The binder covered a broad, mostly helical surface of an Exocyst complex component Sec3 C-terminal domain-containing protein from Pentapetalae. Aromatic and aliphatic side chains made up much of this surface, with charged and polar groups around them. A 71-residue minibinder laid two helices across it.

Target sequence: MQQFERLFQFARRIEDLMFTITPEEIPFQIGLSKVDLRKVIKSSLSGVDKSITAMYKKIQKNLTSEELLPSLWDKCKTEFLDKYDSFAQLVAKVYPSETIPAVSEMRDLLASM

Starting binder: MSKELRKIIELFDRFQARLYALLIRRLKKSKSEEEKEDAYFLYRAILGLFAEPLDKYVSEAIEEQKEMENS

A model of the two together, with the target as the first chain:
Amino acid sequence: MQQFERLFQFARRIEDLMFTITPEEIPFQIGLSKVDLRKVIKSSLSGVDKSITAMYKKIQKNLTSEELLPSLWDKCKTEFLDKYDSFAQLVAKVYPSETIPAVSEMRDLLASM
Amino acid sequence: MSKELRKIIELFDRFQARLYALLIRRLKKSKSEEEKEDAYFLYRAILGLFAEPLDKYVSEAIEEQKEMENS
């Protein structure tokens, strides 16, 4: 959660600047180049494995009720796809040379789950 | 552990496996070590974007469970 704060702040700064400058100008701003995006992504990943391990332990130790689980996965899928769609649109406008999976590909990946 | 709890862990494991398959396809298309490194970071970023809401809703479910047990 905290490990992605820098990525979310990065995206928010871009969204704010798009009120005053064009998407083509964004990569020339201090701290918003393509290289800076990659650095922010890289720094955001340093704790992901530990966070996932902690989450598994939390599930195994604490969740015993079956009533709460059916909606949990659906909520997660919905929130992820909304966030991913927003991220993918922003990257496509500002960093067109970056390749990320299309939101439809992510939706298809999740469709059987 | 309940059937539904095991299911959440299994579903997230399957999501991770499917993301890994996408990463492997991307790596096969990569022409340089820089492109391969970028692909690794993209895979892990996508994983983190899914893991964040999953952790949030797991935590909410745990709190709801505690409230039910105390009422």

All structures were predicted, and all effects on binding were computed from their interfaces rather than measured. Each mutant was built on and compared with the template, meaning the best design up to that point. Edits always refer to the binder.

## Position 4 to alanine

The edit p.Glu4Ala gave a large predicted gain and became the template. Near the start of helix 1, the glutamate had rested against target Glu66 and Leu69, whereas alanine touched target Leu63. Removing a negative charge beside Glu66 plausibly relieved repulsion. Nearby, the backbone of binder Ser2 gained a hydrogen bond to target Gln60.

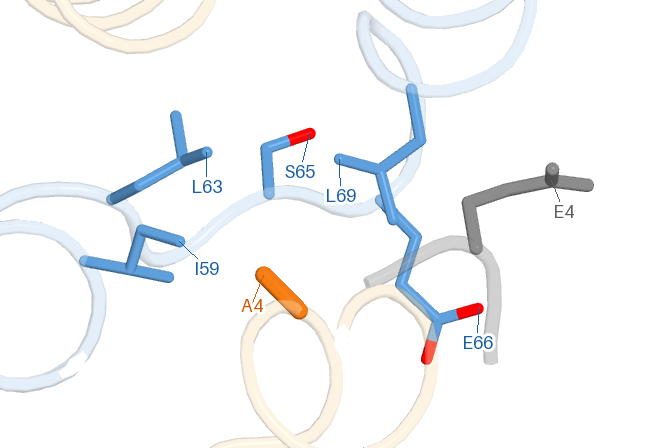
The p.Glu4Ala site with the old binder laid onto the new pose, showing the old side chain in gray, the new one in orange and target residues, including Leu63, Glu66 and Leu69, in blue. These views use one predicted model apiece and draw its polar contacts as dashes; the text goes by what most predictions agree on, which may be fewer bonds.

## Position 62 to tryptophan

With p.Ile62Trp, the mutant was predicted to bind far more weakly. Isoleucine, late in helix 2, had fitted against target Lys58, Asn62 and Leu63. Tryptophan kept the latter two but traded Lys58 for Lys61, and contacts at the binder's N-terminus shifted too. The large ring may have been hard to accommodate here.

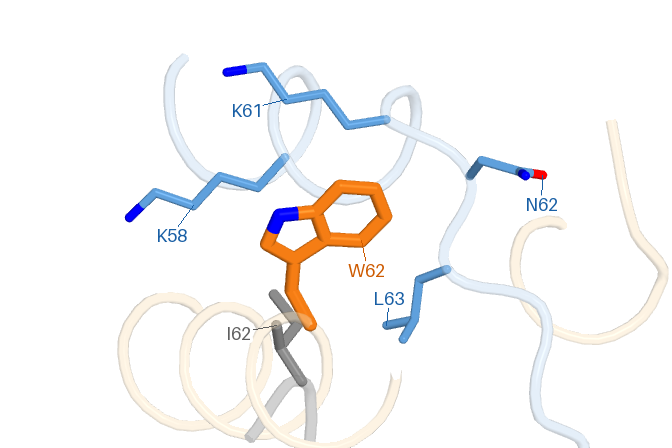
The p.Ile62Trp edit beside target Lys58, Lys61, Asn62 and Leu63.

## Positions 34 and 46

The pair p.Glu34Lys + p.Ile46Glu was far inferior by the score. In the template, binder Glu34 had formed a salt bridge with target Arg38, and binder Ile46 had nestled among target Phe80, Tyr84 and Met106. The mutant could not be placed reliably, so its contacts are unknown. A positive charge facing arginine and a carboxylate in a hydrophobic patch are both plausible causes.

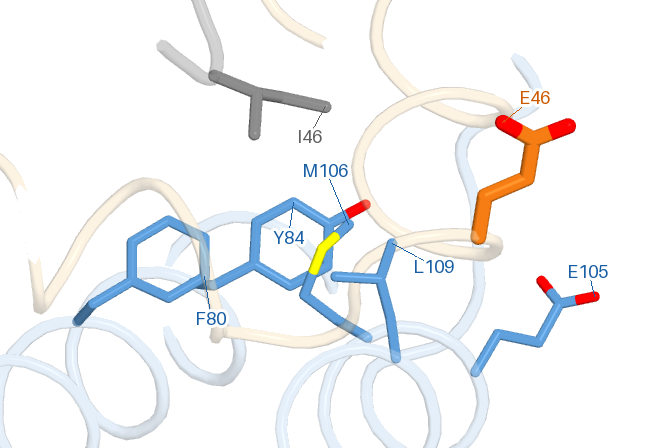
The p.Ile46Glu edit, with the mutant laid onto the template's pose, near target Phe80, Tyr84 and Met106.

## Positions 50 and 55

The predicted effect of p.Phe50Ala + p.Asp55Phe was negative. Binder Phe50 had reached target Trp73, Cys76, Phe80 and Leu110, of which alanine retained only Phe80. At position 55, phenylalanine spread over target Val48, Ser51, Ile52 and Met55 but gave up the aspartate's salt bridge to Lys58. The added ring apparently could not make up for what was removed.

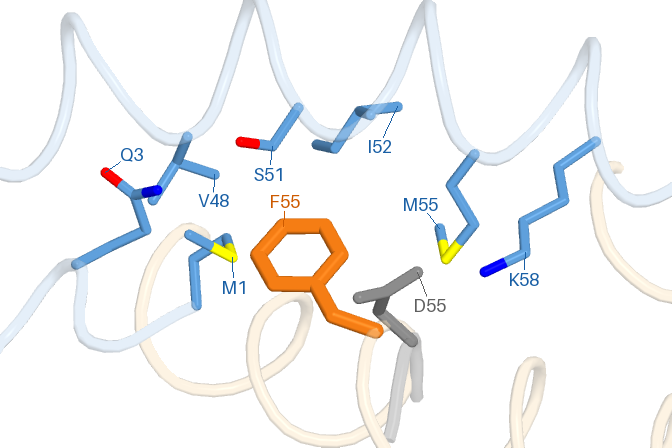
The p.Asp55Phe edit among target Val48, Ser51, Ile52, Met55 and Lys58.

## Position 62 to valine

The edit p.Ile62Val brought a predicted loss. One carbon smaller than isoleucine, valine still met target Asn62 and Leu63 but no longer reached Lys58. Together with the tryptophan result, this suggests a site sensitive to size in both directions.

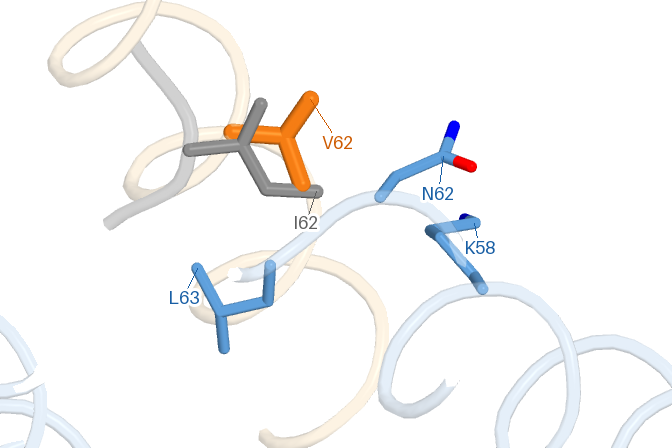
The p.Ile62Val edit with target Lys58, Asn62 and Leu63.

## Position 65 to glutamate

Near the end of helix 2, p.Gln65Glu was expected to reduce affinity. Glutamine had hydrogen-bonded to the backbone of target Asn62, Thr64 and Ser65, and to the Thr64 side chain. Of these bonds, glutamate kept only the one to Ser65. An amide both donates and accepts hydrogen bonds, while a carboxylate only accepts, which probably explains the difference.

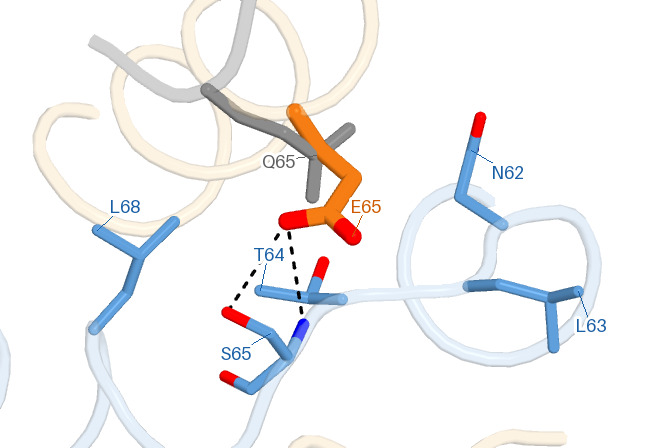
The p.Gln65Glu edit alongside target Asn62, Thr64 and Ser65.

## Position 65 to lysine

The p.Gln65Lys mutant was inferior to the template by the score. Lysine lay against target Leu63 and Thr64 without making any of glutamine's hydrogen bonds. It can donate such bonds but cannot accept them, so this target loop seems to favor the amide's dual role and geometry.

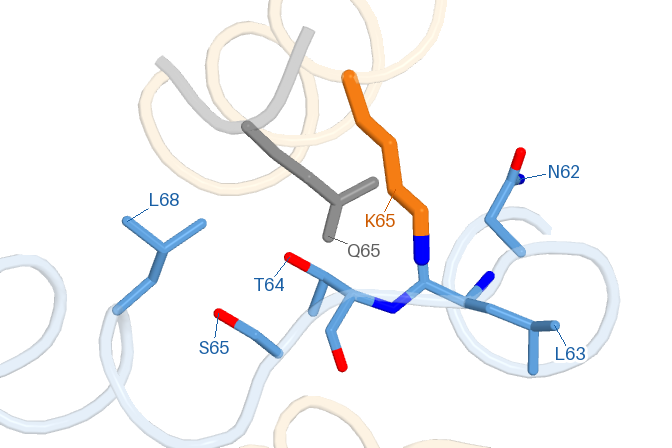
The p.Gln65Lys edit next to target Asn62, Leu63, Thr64 and Ser65.

## Position 53 to isoleucine

The p.Pro53Ile mutant was predicted to bind more tightly, and the edit was carried forward. Both residues touched target Cys76, Glu79 and Phe80, so the local contacts do not explain the gain. Proline lacks the backbone NH that a helix uses for hydrogen bonding, and replacing it may have let helix 2 settle. Its neighbor, binder Glu52, gained a hydrogen bond to the backbone of target Gln3 while losing a salt bridge to target Lys83.

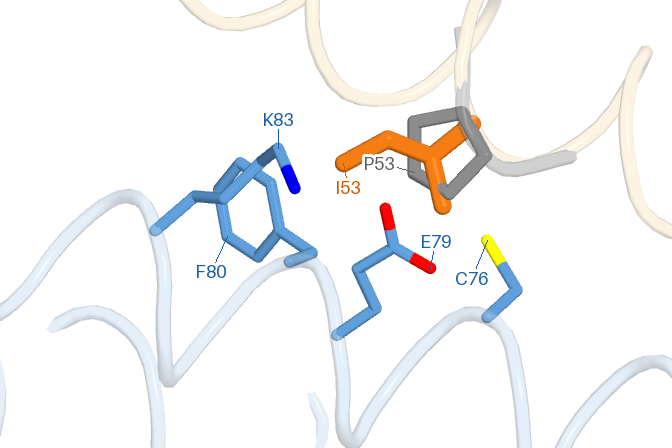
The p.Pro53Ile edit facing target Cys76, Glu79, Phe80 and Lys83.

## Position 5 to tryptophan

Predicted binding was essentially unchanged by p.Leu5Trp, and the template stayed. Leucine had contacted target Tyr56, Ile59 and Gln60. Tryptophan met only the last two, so its extra bulk found no new partner.

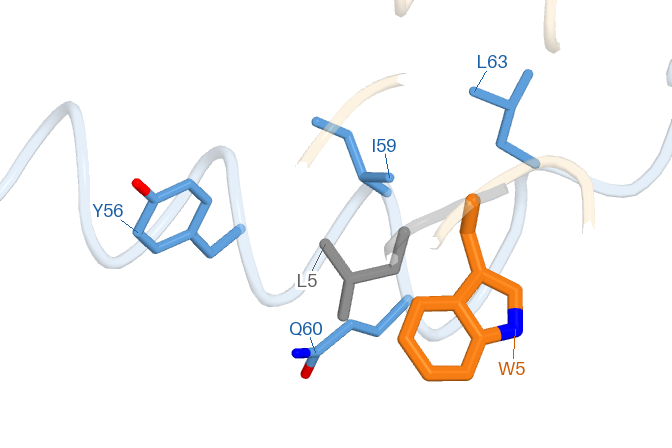
The p.Leu5Trp edit near target Tyr56, Ile59 and Gln60.

## Position 2 to asparagine

The edit p.Ser2Asn had a neutral predicted effect and was not kept. In the binder's N-terminal loop, asparagine preserved serine's backbone bond to target Gln60 and added hydrogen bonds to the backbone of target Ile59, Gln60 and Leu63. At a chain end, such bonds may do little more than replace bonds to water.

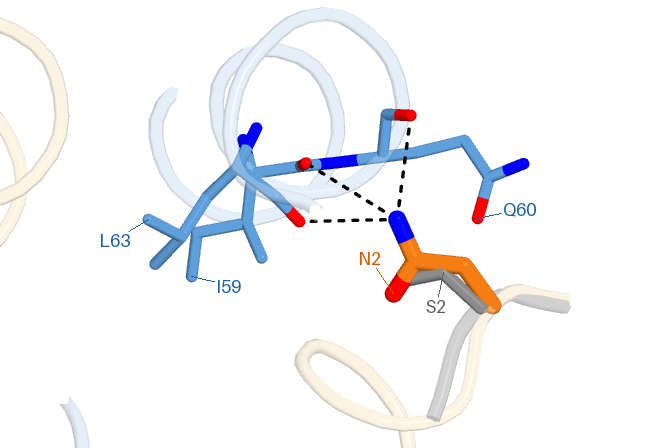
The p.Ser2Asn edit with target Ile59, Gln60 and Leu63.

## Positions 8 and 61

Combining p.Ile8Thr + p.Ala61Ser produced a predicted loss. Binder Ile8 had leaned on target Ile59 and Leu69, and binder Ala61 on target Leu68 and Leu72. The replacements only grazed those partners. Hydroxyl groups probably suit this aliphatic surface poorly, although neither edit was tested alone.

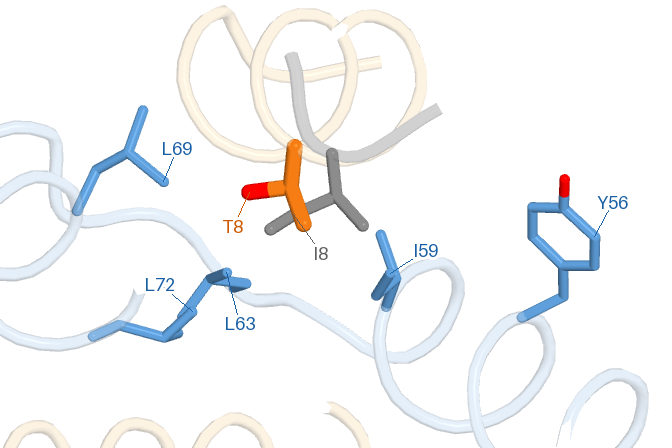
The p.Ile8Thr edit among target Ile59, Leu63, Leu69 and Leu72.

## Positions 50 and 57

For p.Phe50Trp + p.Tyr57His, the predicted effect was strongly negative. Tryptophan retained target Trp73, Cys76 and Phe80 but lost Leu110. Histidine preserved tyrosine's hydrogen bond to target Glu79, yet no longer reached target Leu72. Either change in ring size could have disturbed the fit. Both mutants that replaced binder Phe50 fared worse, but each carried a second edit.

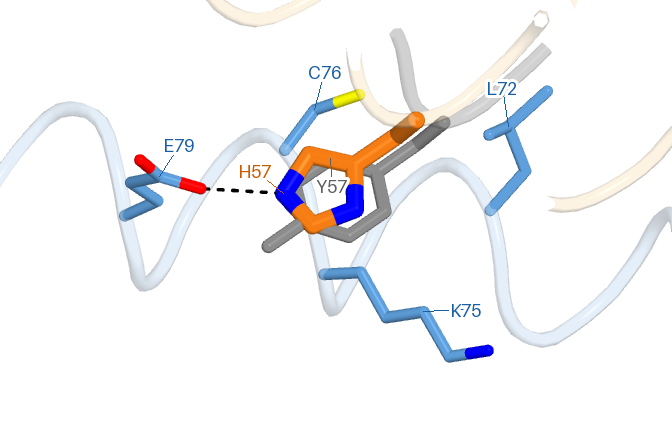
The p.Tyr57His edit beside target Leu72, Lys75, Cys76 and Glu79.

## Position 51 to serine

The p.Ala51Ser mutant was about level by the score, leaving the template in place. Serine touched target Ile52 just as alanine had. There seemed to be room for a hydroxyl, but it made no hydrogen bond to the target.

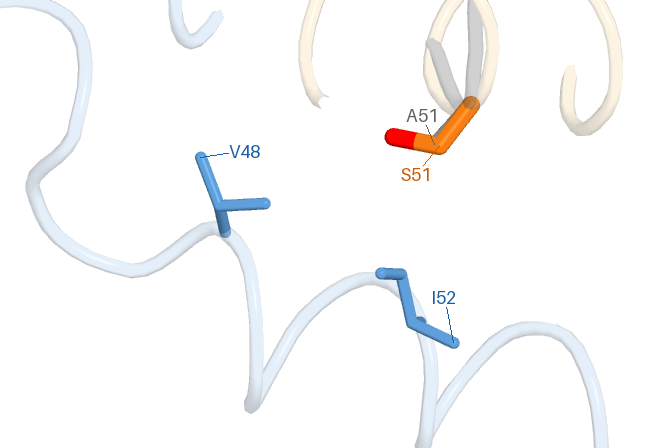
The p.Ala51Ser edit near target Val48 and Ile52.

## Positions 5 and 42

Together, p.Leu5Ala + p.Leu42Trp were expected to enhance affinity, and both entered the template. Early in helix 2, Leu42 had touched only target Ile100, while tryptophan also reached Ile41, Phe87, Glu98 and Pro101. Alanine at position 5 kept target Ile59 but let go of Tyr56 and Gln60. The broad reach of the indole over a largely hydrophobic patch is an attractive explanation, though no mutant separated the two edits.

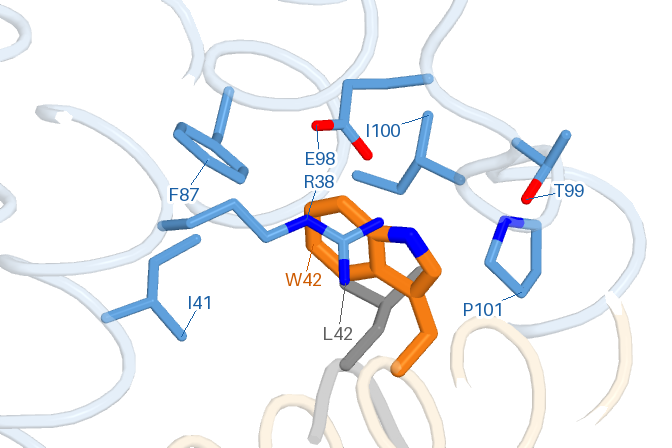
The p.Leu42Trp edit amid target Ile41, Phe87, Glu98, Ile100 and Pro101.

## Position 4 to glutamine

The edit p.Ala4Gln made no appreciable difference to predicted affinity and was not adopted. By now alanine touched target Thr64, Glu66 and Leu69, and glutamine kept the latter two. Because glutamine is about the size of glutamate but neutral, this supports the idea that charge had been the starting residue's drawback.

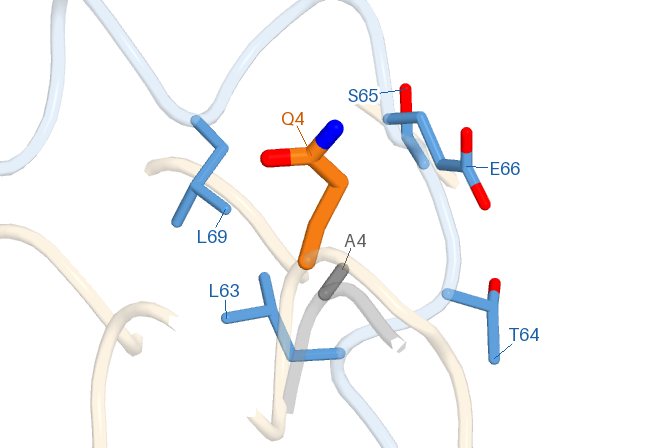
The p.Ala4Gln edit with target Thr64, Glu66 and Leu69.

## Position 53 to threonine

With p.Ile53Thr there was neither a predicted gain nor a loss, so isoleucine stayed. Threonine contacted the same target residues, Cys76, Glu79 and Phe80. That a smaller, more polar residue served equally well suggests the earlier gain came mainly from removing proline.

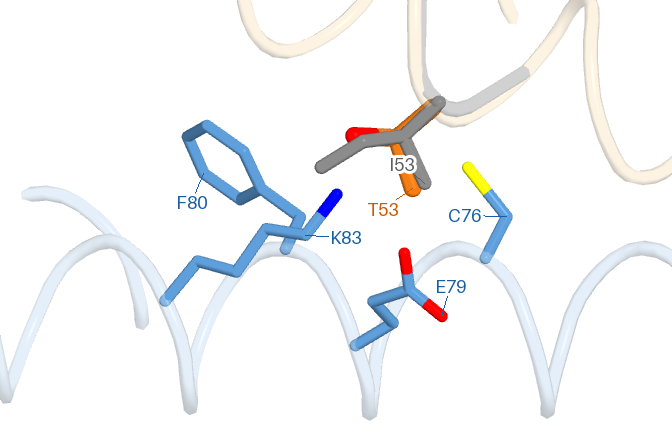
The p.Ile53Thr edit facing target Cys76, Glu79 and Phe80.

## Position 54 to tyrosine

The p.Leu54Tyr mutant was predicted to bind about as tightly as the template, which was retained. Both side chains sat against target Met55, Trp73 and Cys76. The site apparently accepted an aromatic ring without offering it anything extra.

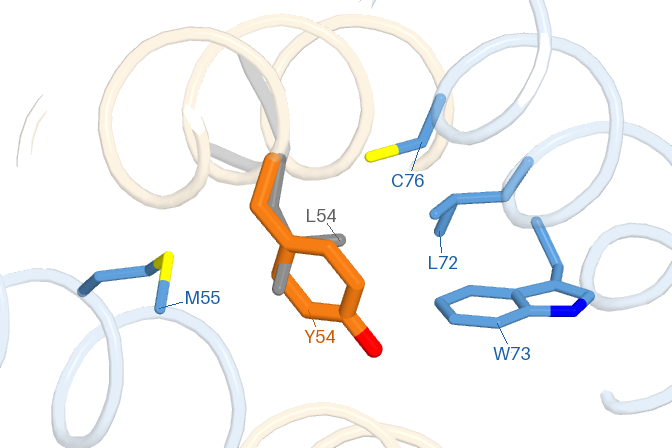
The p.Leu54Tyr edit against target Met55, Trp73 and Cys76.

## Positions 15 and 22

The swap p.Phe15Leu + p.Leu22Phe in helix 1 was neutral by the score and was set aside. Position 15 kept target Leu110, lost Phe80 and Leu109, and picked up Met113. Position 22 extended from target Pro101 to Glu105 and Met106 as well. The two changes may have offset each other, or each may have mattered little.

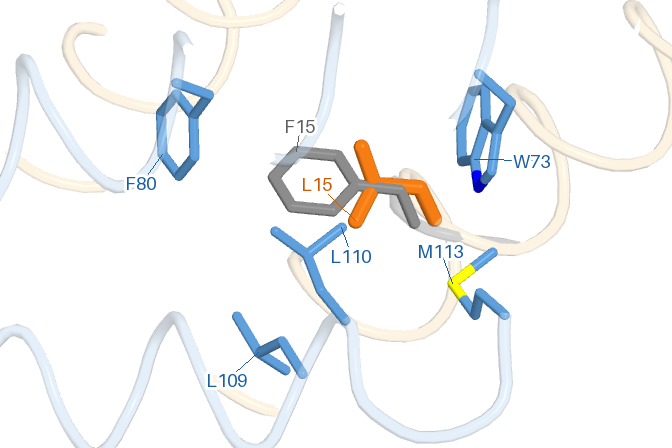
The p.Phe15Leu edit near target Phe80, Leu109, Leu110 and Met113.

## Positions 19 and 53

The combination p.Leu19Ala + p.Ile53Val left expected affinity about the same and did not replace the template. Alanine only brushed target Leu109, where leucine had rested. Valine held on to target Cys76 and Glu79 but lost Phe80. These contacts appeared dispensable, consistent with position 53 accepting several residues other than proline.

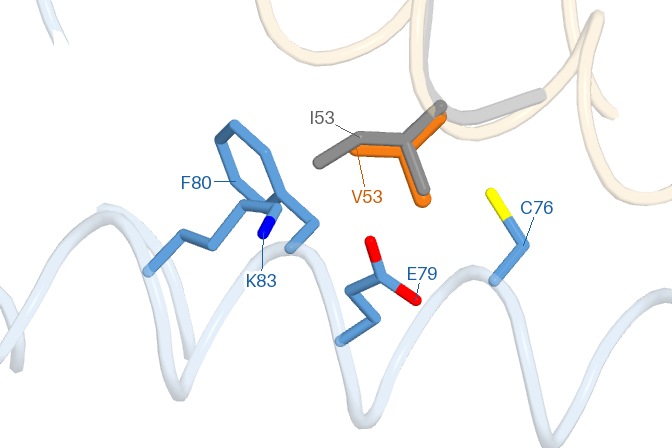
The p.Ile53Val edit beside target Cys76, Glu79 and Phe80.

## The overall best design

The best design carried p.Glu4Ala + p.Leu5Ala + p.Leu42Trp + p.Pro53Ile. It was far superior to the start by the score, and its interface was predicted with confidence.

Final binder: MSKAARKIIELFDRFQARLYALLIRRLKKSKSEEEKEDAYFWYRAILGLFAEILDKYVSEAIEEQKEMENS

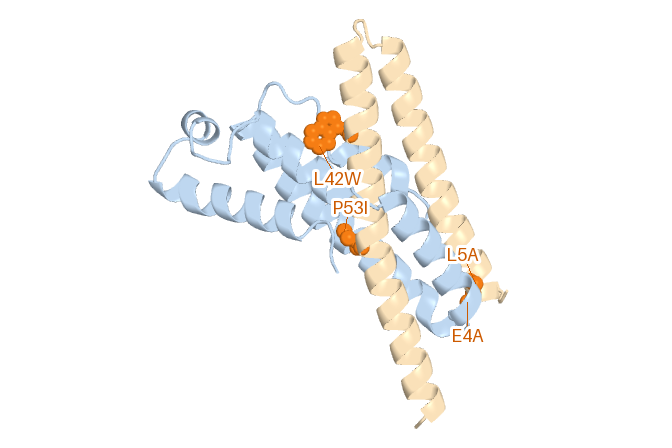
The whole final complex, with the target in pale blue, the binder in pale orange and the side chains that differ from the start as orange spheres.

## What this target wants from a binder

The predictions favored a hydrophobic face with well-matched side chains. Binder Ile46 and Phe50 covered the region around target Phe80, Tyr57 lay along target Leu72 through Glu79, and Ile8 and Ala61 met a leucine-rich patch. Paired edits that made these positions charged, polar or differently sized all brought predicted losses. Tryptophan at 42, reaching toward target Phe87 and Ile100, was favored together with alanine at 5.

The clearest preferences came from single edits. Binder position 4 did best uncharged beside target Glu66, position 53 without proline, position 62 as isoleucine, and position 65 as a glutamine bonding to the target backbone. The substitutions tried at binder positions 2, 51 and 54 made little difference.

The predictions therefore argue against an acid at 4, proline at 53, a larger or smaller side chain at 62 and either charge at 65. Less certainly, they also argue against a charge at 46 or a positive residue facing target Arg38.